Target, a phasin domain-containing protein from Burkholderiales: MSHAPDTPDTPMSGAHCDEEYSLPCAEALLAGTLALMTGYVQACCDSHRDAMGRKIAANLQMLADAAGFTPHFRTVVWSLQSRWEQQCKARQDVAASAAMVAAEQRRVLWHTAPEAVQ

Starting design, a 79-residue minibinder: SMMEEIKEKAKEKEQALAIYSSFKFAMEILKSSKNEELRKLAVDESRKAYEYLKNNLKDKLLLEMFKYMYEEAKEEAKN

Computed backbone of the complex, before any changes:
Amino acid sequence: MSHAPDTPDTPMSGAHCDEEYSLPCAEALLAGTLALMTGYVQACCDSHRDAMGRKIAANLQMLADAAGFTPHFRTVVWSLQSRWEQQCKARQDVAASAAMVAAEQRRVLWHTAPEAVQ
Amino acid sequence: SMMEEIKEKAKEKEQALAIYSSFKFAMEILKSSKNEELRKLAVDESRKAYEYLKNNLKDKLLLEMFKYMYEEAKEEAKN
């Protein structure tokens, strides 16, 4: 059983992906990112939404770095990437704040509840 | 509770971000791509995002803004 994938180790630009695939890598990223955004809207739970948001931000970063796009398109992608990264950070901050509030509420219960509850 | 209200507002904001991103991204694809399958996907995803928004967003000003964005995408798809 082989543990070592001996794929090509040569660093390749995004332009290389566009040259060799029946569906160019850039177009696959565009399609995948569109679908992720719709999925993010419809996601049923926070963990799926978190994972989708991080993937969207990563995909937008890859698109911003890819060759073959106009400066206008890159500006749009960069703007969207920035907003998605901020949103992912905001979700982390809200989750941390909720955890802190829940912990404080439990601590308050231990100090104010009848003695049988501690 | 206040934490539940903060969480609900955050959810509405992230839904608005996702829908805004979908429309904006789809529009830029429609303006720049000649791949008909990708262009069709851009319109279809925009439609799904708008239909979800109509059923789930209560802010009328945001709804009107997103309706305008969706109509722009449909017009661009004709080009």

The site is mostly helical. Target Leu30, Leu34, Met37, Phe73, Leu80 and Trp84 form a hydrophobic stretch, with Glu27 at one end and Arg49 and Arg91 at the other. The binder lays helix 1 along this stretch, while helix 2 follows the target from Leu30 to Gln42.

All structures and outcomes here come from computation, not from measurement. Each design is compared with the parent, the best design so far.

## Design 1: Y20W/E45I

Problem: What does Y20W/E45I, with a mutation in each of these helices, do?

Solution: It is predicted to impair binding. Binder Tyr20 rests against target Arg83, which tryptophan only grazes. Ile45 keeps the contact with target Leu34 but cannot make glutamate's hydrogen bond to Thr38. Either loss could matter, and the parent stays.

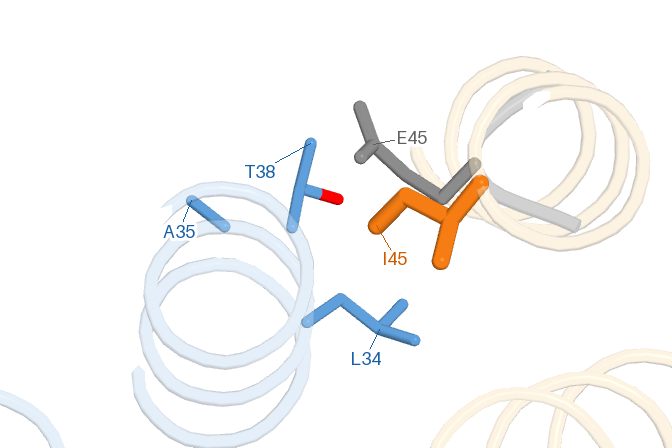
E45I beside target Leu34, Ala35 and Thr38, with the old side chain gray, the new one orange and target residues blue. Only one of the repeated predictions is pictured each time, with dashes for its possible hydrogen bonds; a bond that most other predictions lack is treated as absent in the text.

## Design 2: S22L

Problem: How does S22L, which replaces a small polar residue in helix 1, fare?

Solution: It is predicted to be advantageous. Serine hardly reaches target Leu34, Met37 and Thr38, whereas leucine settles against the latter two, probably filling a largely nonpolar gap. Binder Gln15 also gains a hydrogen bond to the backbone of target Val41. S22L is carried forward.

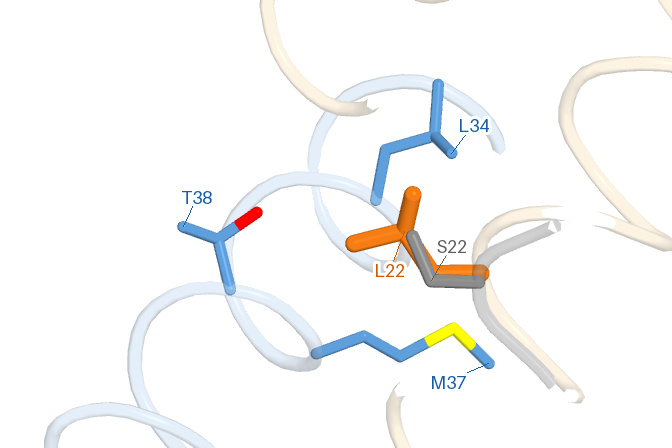
S22L with target Leu34, Met37 and Thr38.

## Design 3: A42N/Y52T

Problem: What follows from A42N/Y52T in helix 2?

Solution: This is a far poorer predicted binder and is dropped. In the parent, Ala42 brushes target Leu34, and Tyr52 lies on target Val41 and Gln42. The variant cannot be placed reliably on the target, so its contacts offer no explanation.

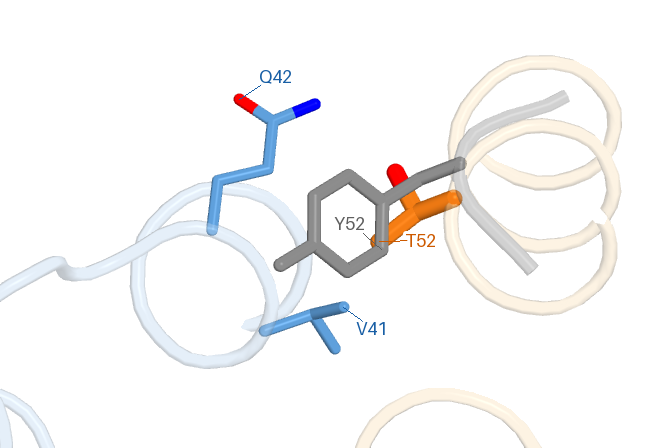
Y52T, overlaid on the parent's pose, near target Val41 and Gln42.

## Design 4: E14Y

Problem: E14Y trades a charge in helix 1 for an aromatic ring. What happens?

Solution: The mutation is predicted to be tolerated, without gain. Tyrosine retains contact with target Tyr40, Gln87 and Arg91 but gives up salt bridges to Arg49 and Arg91. Packing by the ring may compensate. The parent keeps Glu14.

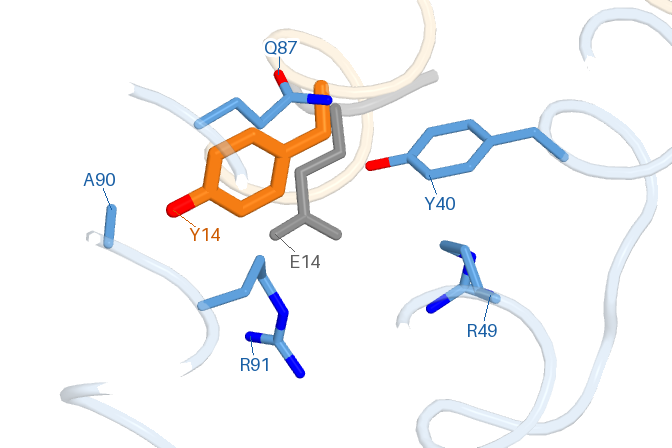
E14Y among target Tyr40, Arg49, Gln87 and Arg91.

## Design 5: S21M/F25W

Problem: What comes of enlarging two helix 1 residues with S21M/F25W?

Solution: The pair is predicted to be severely damaging and is discarded. Methionine loses the hydrogen bond from binder Ser21 to target Trp84. Trp25 touches more of the hydrophobic stretch than phenylalanine and hydrogen-bonds to the backbone of target Leu30, yet binder Glu14 and Lys48 lose packing. The combined bulk may shift the binder.

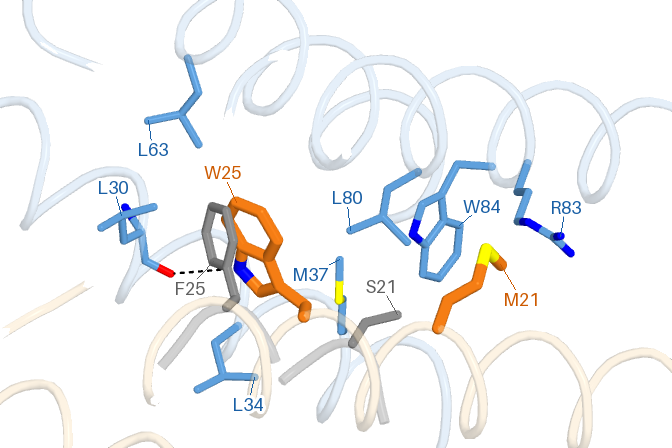
S21M/F25W amid target Leu30, Leu34, Met37, Leu80 and Trp84.

## Design 6: L38Y/L41R

Problem: Does L38Y/L41R, replacing two leucines in helix 2, change the prediction?

Solution: Predicted binding is about the same, and the parent stands. Binder position 38 keeps target Ala31 while exchanging Leu30 for Glu27 and Ala28. Binder Leu41 sits on target Ala31 and Leu34, whereas arginine merely skims Leu34 and Ala35. This edge seems to accept more polar residues.

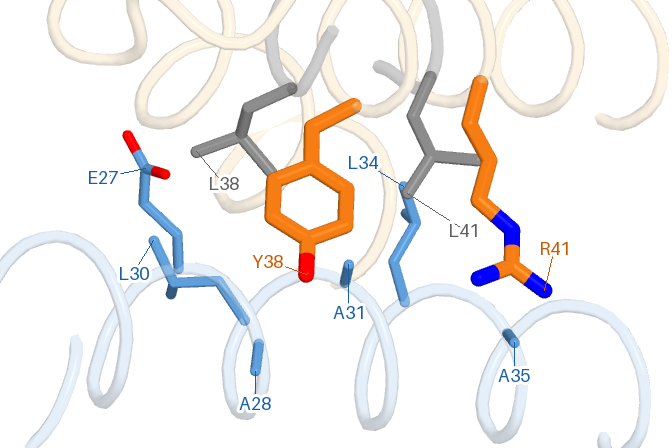
L38Y/L41R near target Glu27, Ala28, Leu30, Ala31 and Leu34.

## Design 7: Y20F/L22W

Problem: Where does Y20F/L22W, in helix 1, rank?

Solution: It is a much poorer predicted binder than the parent, which remains. Unlike leucine, binder Trp22 meets target Leu34 instead of Met37 and Thr38, perhaps because the ring cannot fit the same space. Binder Tyr20 rests on target Leu80 in this parent, while phenylalanine only brushes Arg83. The two effects cannot be separated.

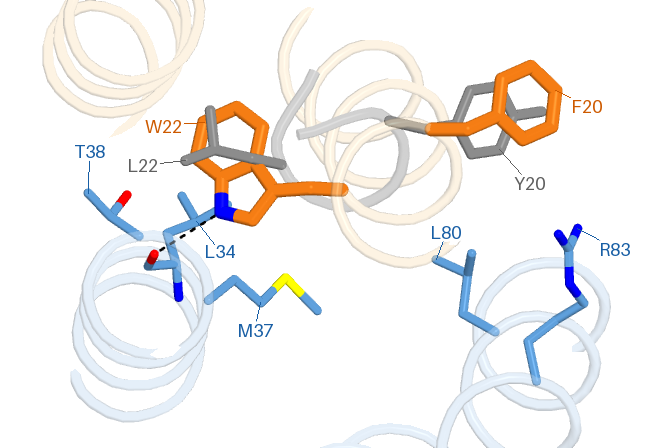
Y20F/L22W with target Leu34, Met37, Thr38, Leu80 and Arg83.

## Design 8: S32W/L41I

Problem: S32W/L41I puts a large ring in helix 1 and a leucine isomer in helix 2. What is the result?

Solution: Together they are predicted to improve binding, and both enter the parent. Binder Ser32 has no consistent partner, but tryptophan reaches target Glu27, Leu30, Phe69 and Phe73. Binder Ile41 keeps target Ala31 and loses Leu34. Covering the aromatic patch is a plausible reason, although neither mutation is tested alone.

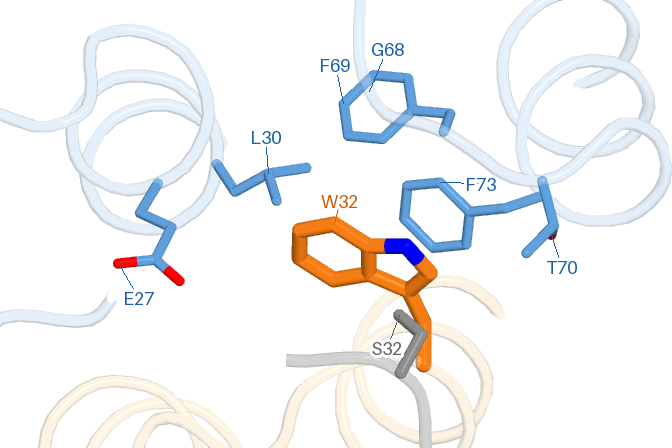
S32W beside target Glu27, Leu30, Phe69 and Phe73.

## Design 9: F25L/Y52I

Problem: What if F25L/Y52I swaps an aromatic residue in each helix for an aliphatic one?

Solution: The pair is predicted to be tolerated but brings no advantage and is not kept. Binder Leu25 holds target Leu30, Thr33 and Leu34, gaining Phe73 while giving up Met37, Leu60 and Leu80. Ile52 touches target Val41 and Gln42, as tyrosine does. Smaller hydrophobic side chains apparently suffice.

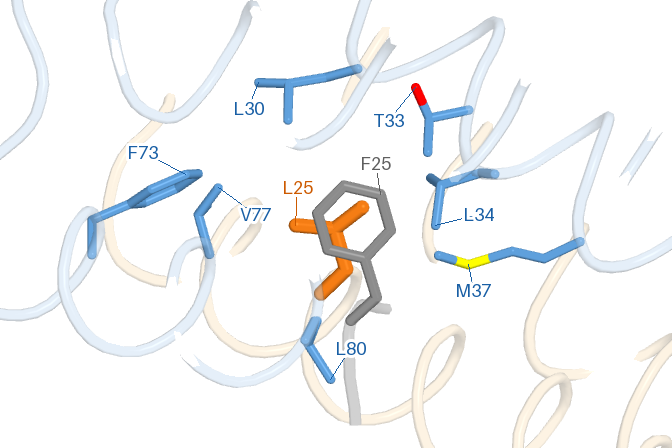
F25L among target Leu30, Thr33, Leu34, Met37, Phe73 and Leu80.

## Design 10: E14S/A42F

Problem: How does E14S/A42F, smaller in helix 1 and larger in helix 2, compare?

Solution: It is predicted to impair binding greatly, so the parent is unchanged. Binder Ser14 hydrogen-bonds to target Tyr40 and Gln87 but loses the Arg91 salt bridge. Phe42 presses on target Leu30 and Leu34, where alanine makes little contact, and binder Ala26, Leu38 and Glu45 lose packing. Since E14Y sheds salt bridges without penalty, crowding at position 42 is a reasonable but unproven suspect.

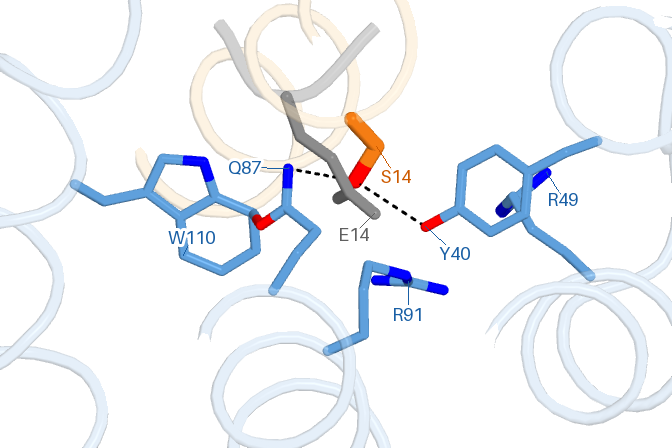
E14S with target Tyr40, Arg49, Gln87 and Arg91.

## Design 11: A18I/F25P

Problem: What is the effect of A18I/F25P in helix 1?

Solution: It is predicted to be highly damaging and is set aside. Binder Ala18 nestles against target Tyr40 and Trp84, whereas isoleucine finds no stable contact. Of phenylalanine's hydrophobic partners, Pro25 retains only target Leu80. Proline lacks the backbone NH that helical hydrogen bonding needs, and isoleucine may be too bulky, so both could contribute.

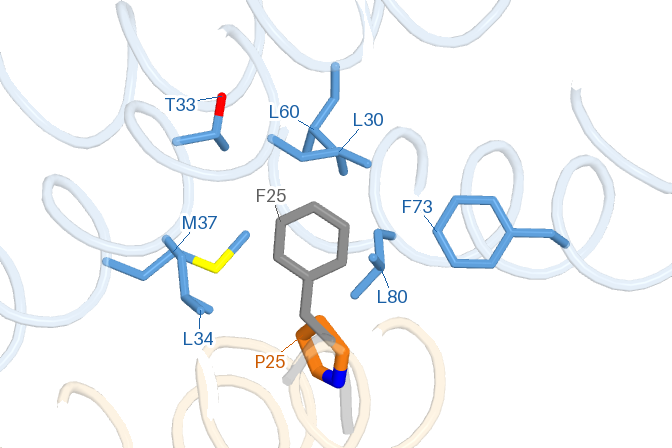
F25P amid target Leu30, Leu34, Met37, Leu60 and Leu80.

## Design 12: I19A/F25L

Problem: I19A/F25L shrinks two side chains in helix 1. How does it rank?

Solution: It is a better predicted binder and becomes the parent. Binder Ala19 nearly loses isoleucine's contact with target Val41. Leu25 keeps target Leu30, Leu34 and Met37 and trades Thr33, Leu60 and Leu80 for Phe73, while binder Glu14 regains target Tyr40. F25L brings no gain alongside Y52I, hinting that I19A or the combination matters, but the contacts do not clearly show why.

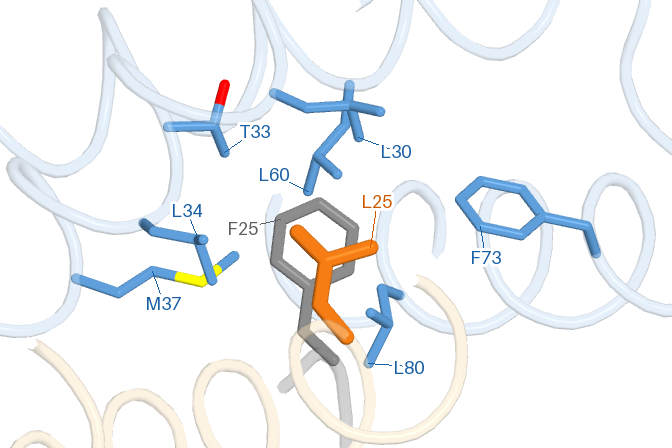
F25L with target Leu30, Leu34, Met37 and Phe73.

## Design 13: Y52L

Problem: What does Y52L in helix 2 do on its own?

Solution: It is predicted to be neutral. Leucine lies against target Val41 and Gln42 just as tyrosine does, suggesting that neither ring nor hydroxyl is needed. The parent retains Tyr52.

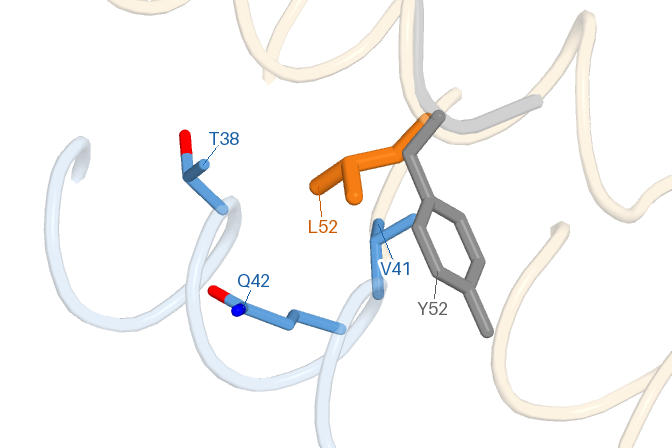
Y52L beside target Thr38, Val41 and Gln42.

## Design 14: N35D

Problem: How does N35D, adding a negative charge to the loop between the helices, fare?

Solution: It is predicted to be tolerated, with no benefit, and is not adopted. Binder Asn35 hydrogen-bonds to target Glu27; aspartate loses that bond and brings like charges together. The contacts do not explain the lack of a penalty, though solvent may screen the repulsion.

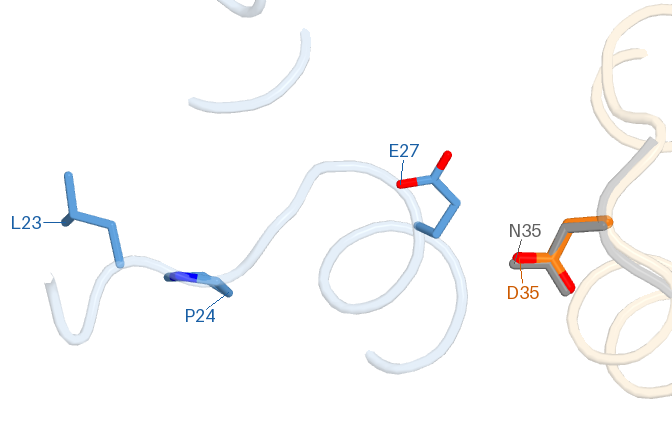
N35D near target Leu23, Pro24 and Glu27.

## Design 15: E37L/E45K

Problem: What happens when E37L/E45K replaces two acidic residues in helix 2?

Solution: The design is a comparable predicted binder, and the parent stays. Binder position 37 has no lasting target contact either way. Lys45 loses glutamate's hydrogen bonds to target Thr38 but lies along Leu34, Ala35 and Thr38, so its long hydrocarbon stem may make up the difference.

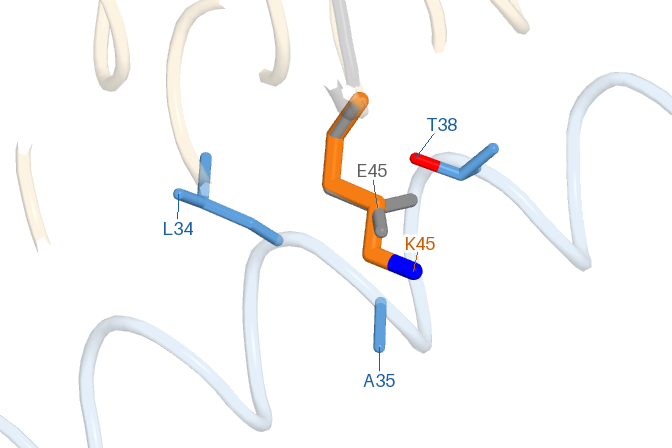
E45K with target Leu34, Ala35 and Thr38.

## Design 16: Y52E

Problem: And what of Y52E, which places an acid in helix 2?

Solution: Predicted binding hardly moves, so the mutation is not kept. Like tyrosine, glutamate contacts target Val41 and Gln42. This tolerance casts suspicion on A42N in Design 3, although threonine at binder position 52 is never tested alone.

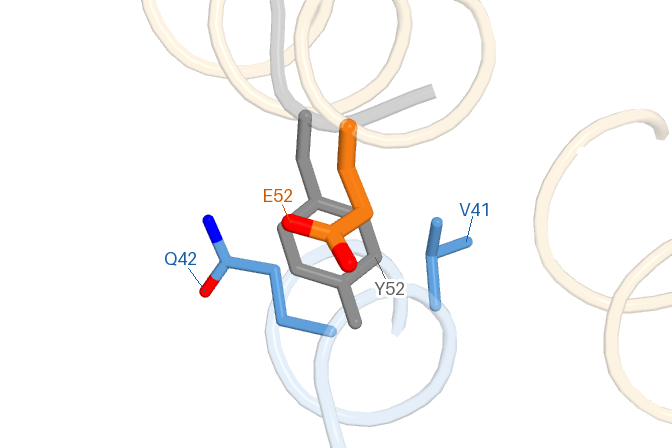
Y52E beside target Val41 and Gln42.

## What the target favors

Design 12 is the best overall and a far better predicted binder than the start. It carries I19A/S22L/F25L/S32W/L41I.

Final sequence: SMMEEIKEKAKEKEQALAAYSLFKLAMEILKWSKNEELRKIAVDESRKAYEYLKNNLKDKLLLEMFKYMYEEAKEEAKN

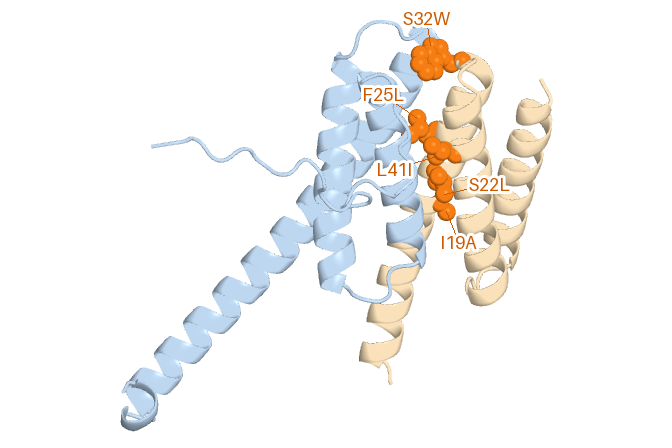
The final complex, with the target pale blue, the binder pale orange and side chains that differ from the start as orange spheres.

The predictions favor an interface carried mainly by binder helix 1. Leucine at position 22, against target Leu34, Met37 and Thr38, has the clearest support. Position 25 takes leucine or phenylalanine, and tryptophan at 32 covers target Phe69 and Phe73. The best design also has small residues at 18, 19 and 21, with Ser21 hydrogen-bonded to target Trp84. Apart from Leu22, these preferences rest on paired mutations.

The edges appear more permissive. Binder position 14 accepts glutamate or tyrosine, 35 asparagine or aspartate, 45 glutamate or lysine, and 52 aromatic, aliphatic or acidic side chains.

The predictions disfavor designs with extra bulk at binder positions 18 or 21, tryptophan at 22 or 25, proline at 25, or a larger replacement for Ala42, each seen only alongside another mutation. They favor side chains sized to fit the hydrophobic center, with room for a large ring at the target's aromatic patch.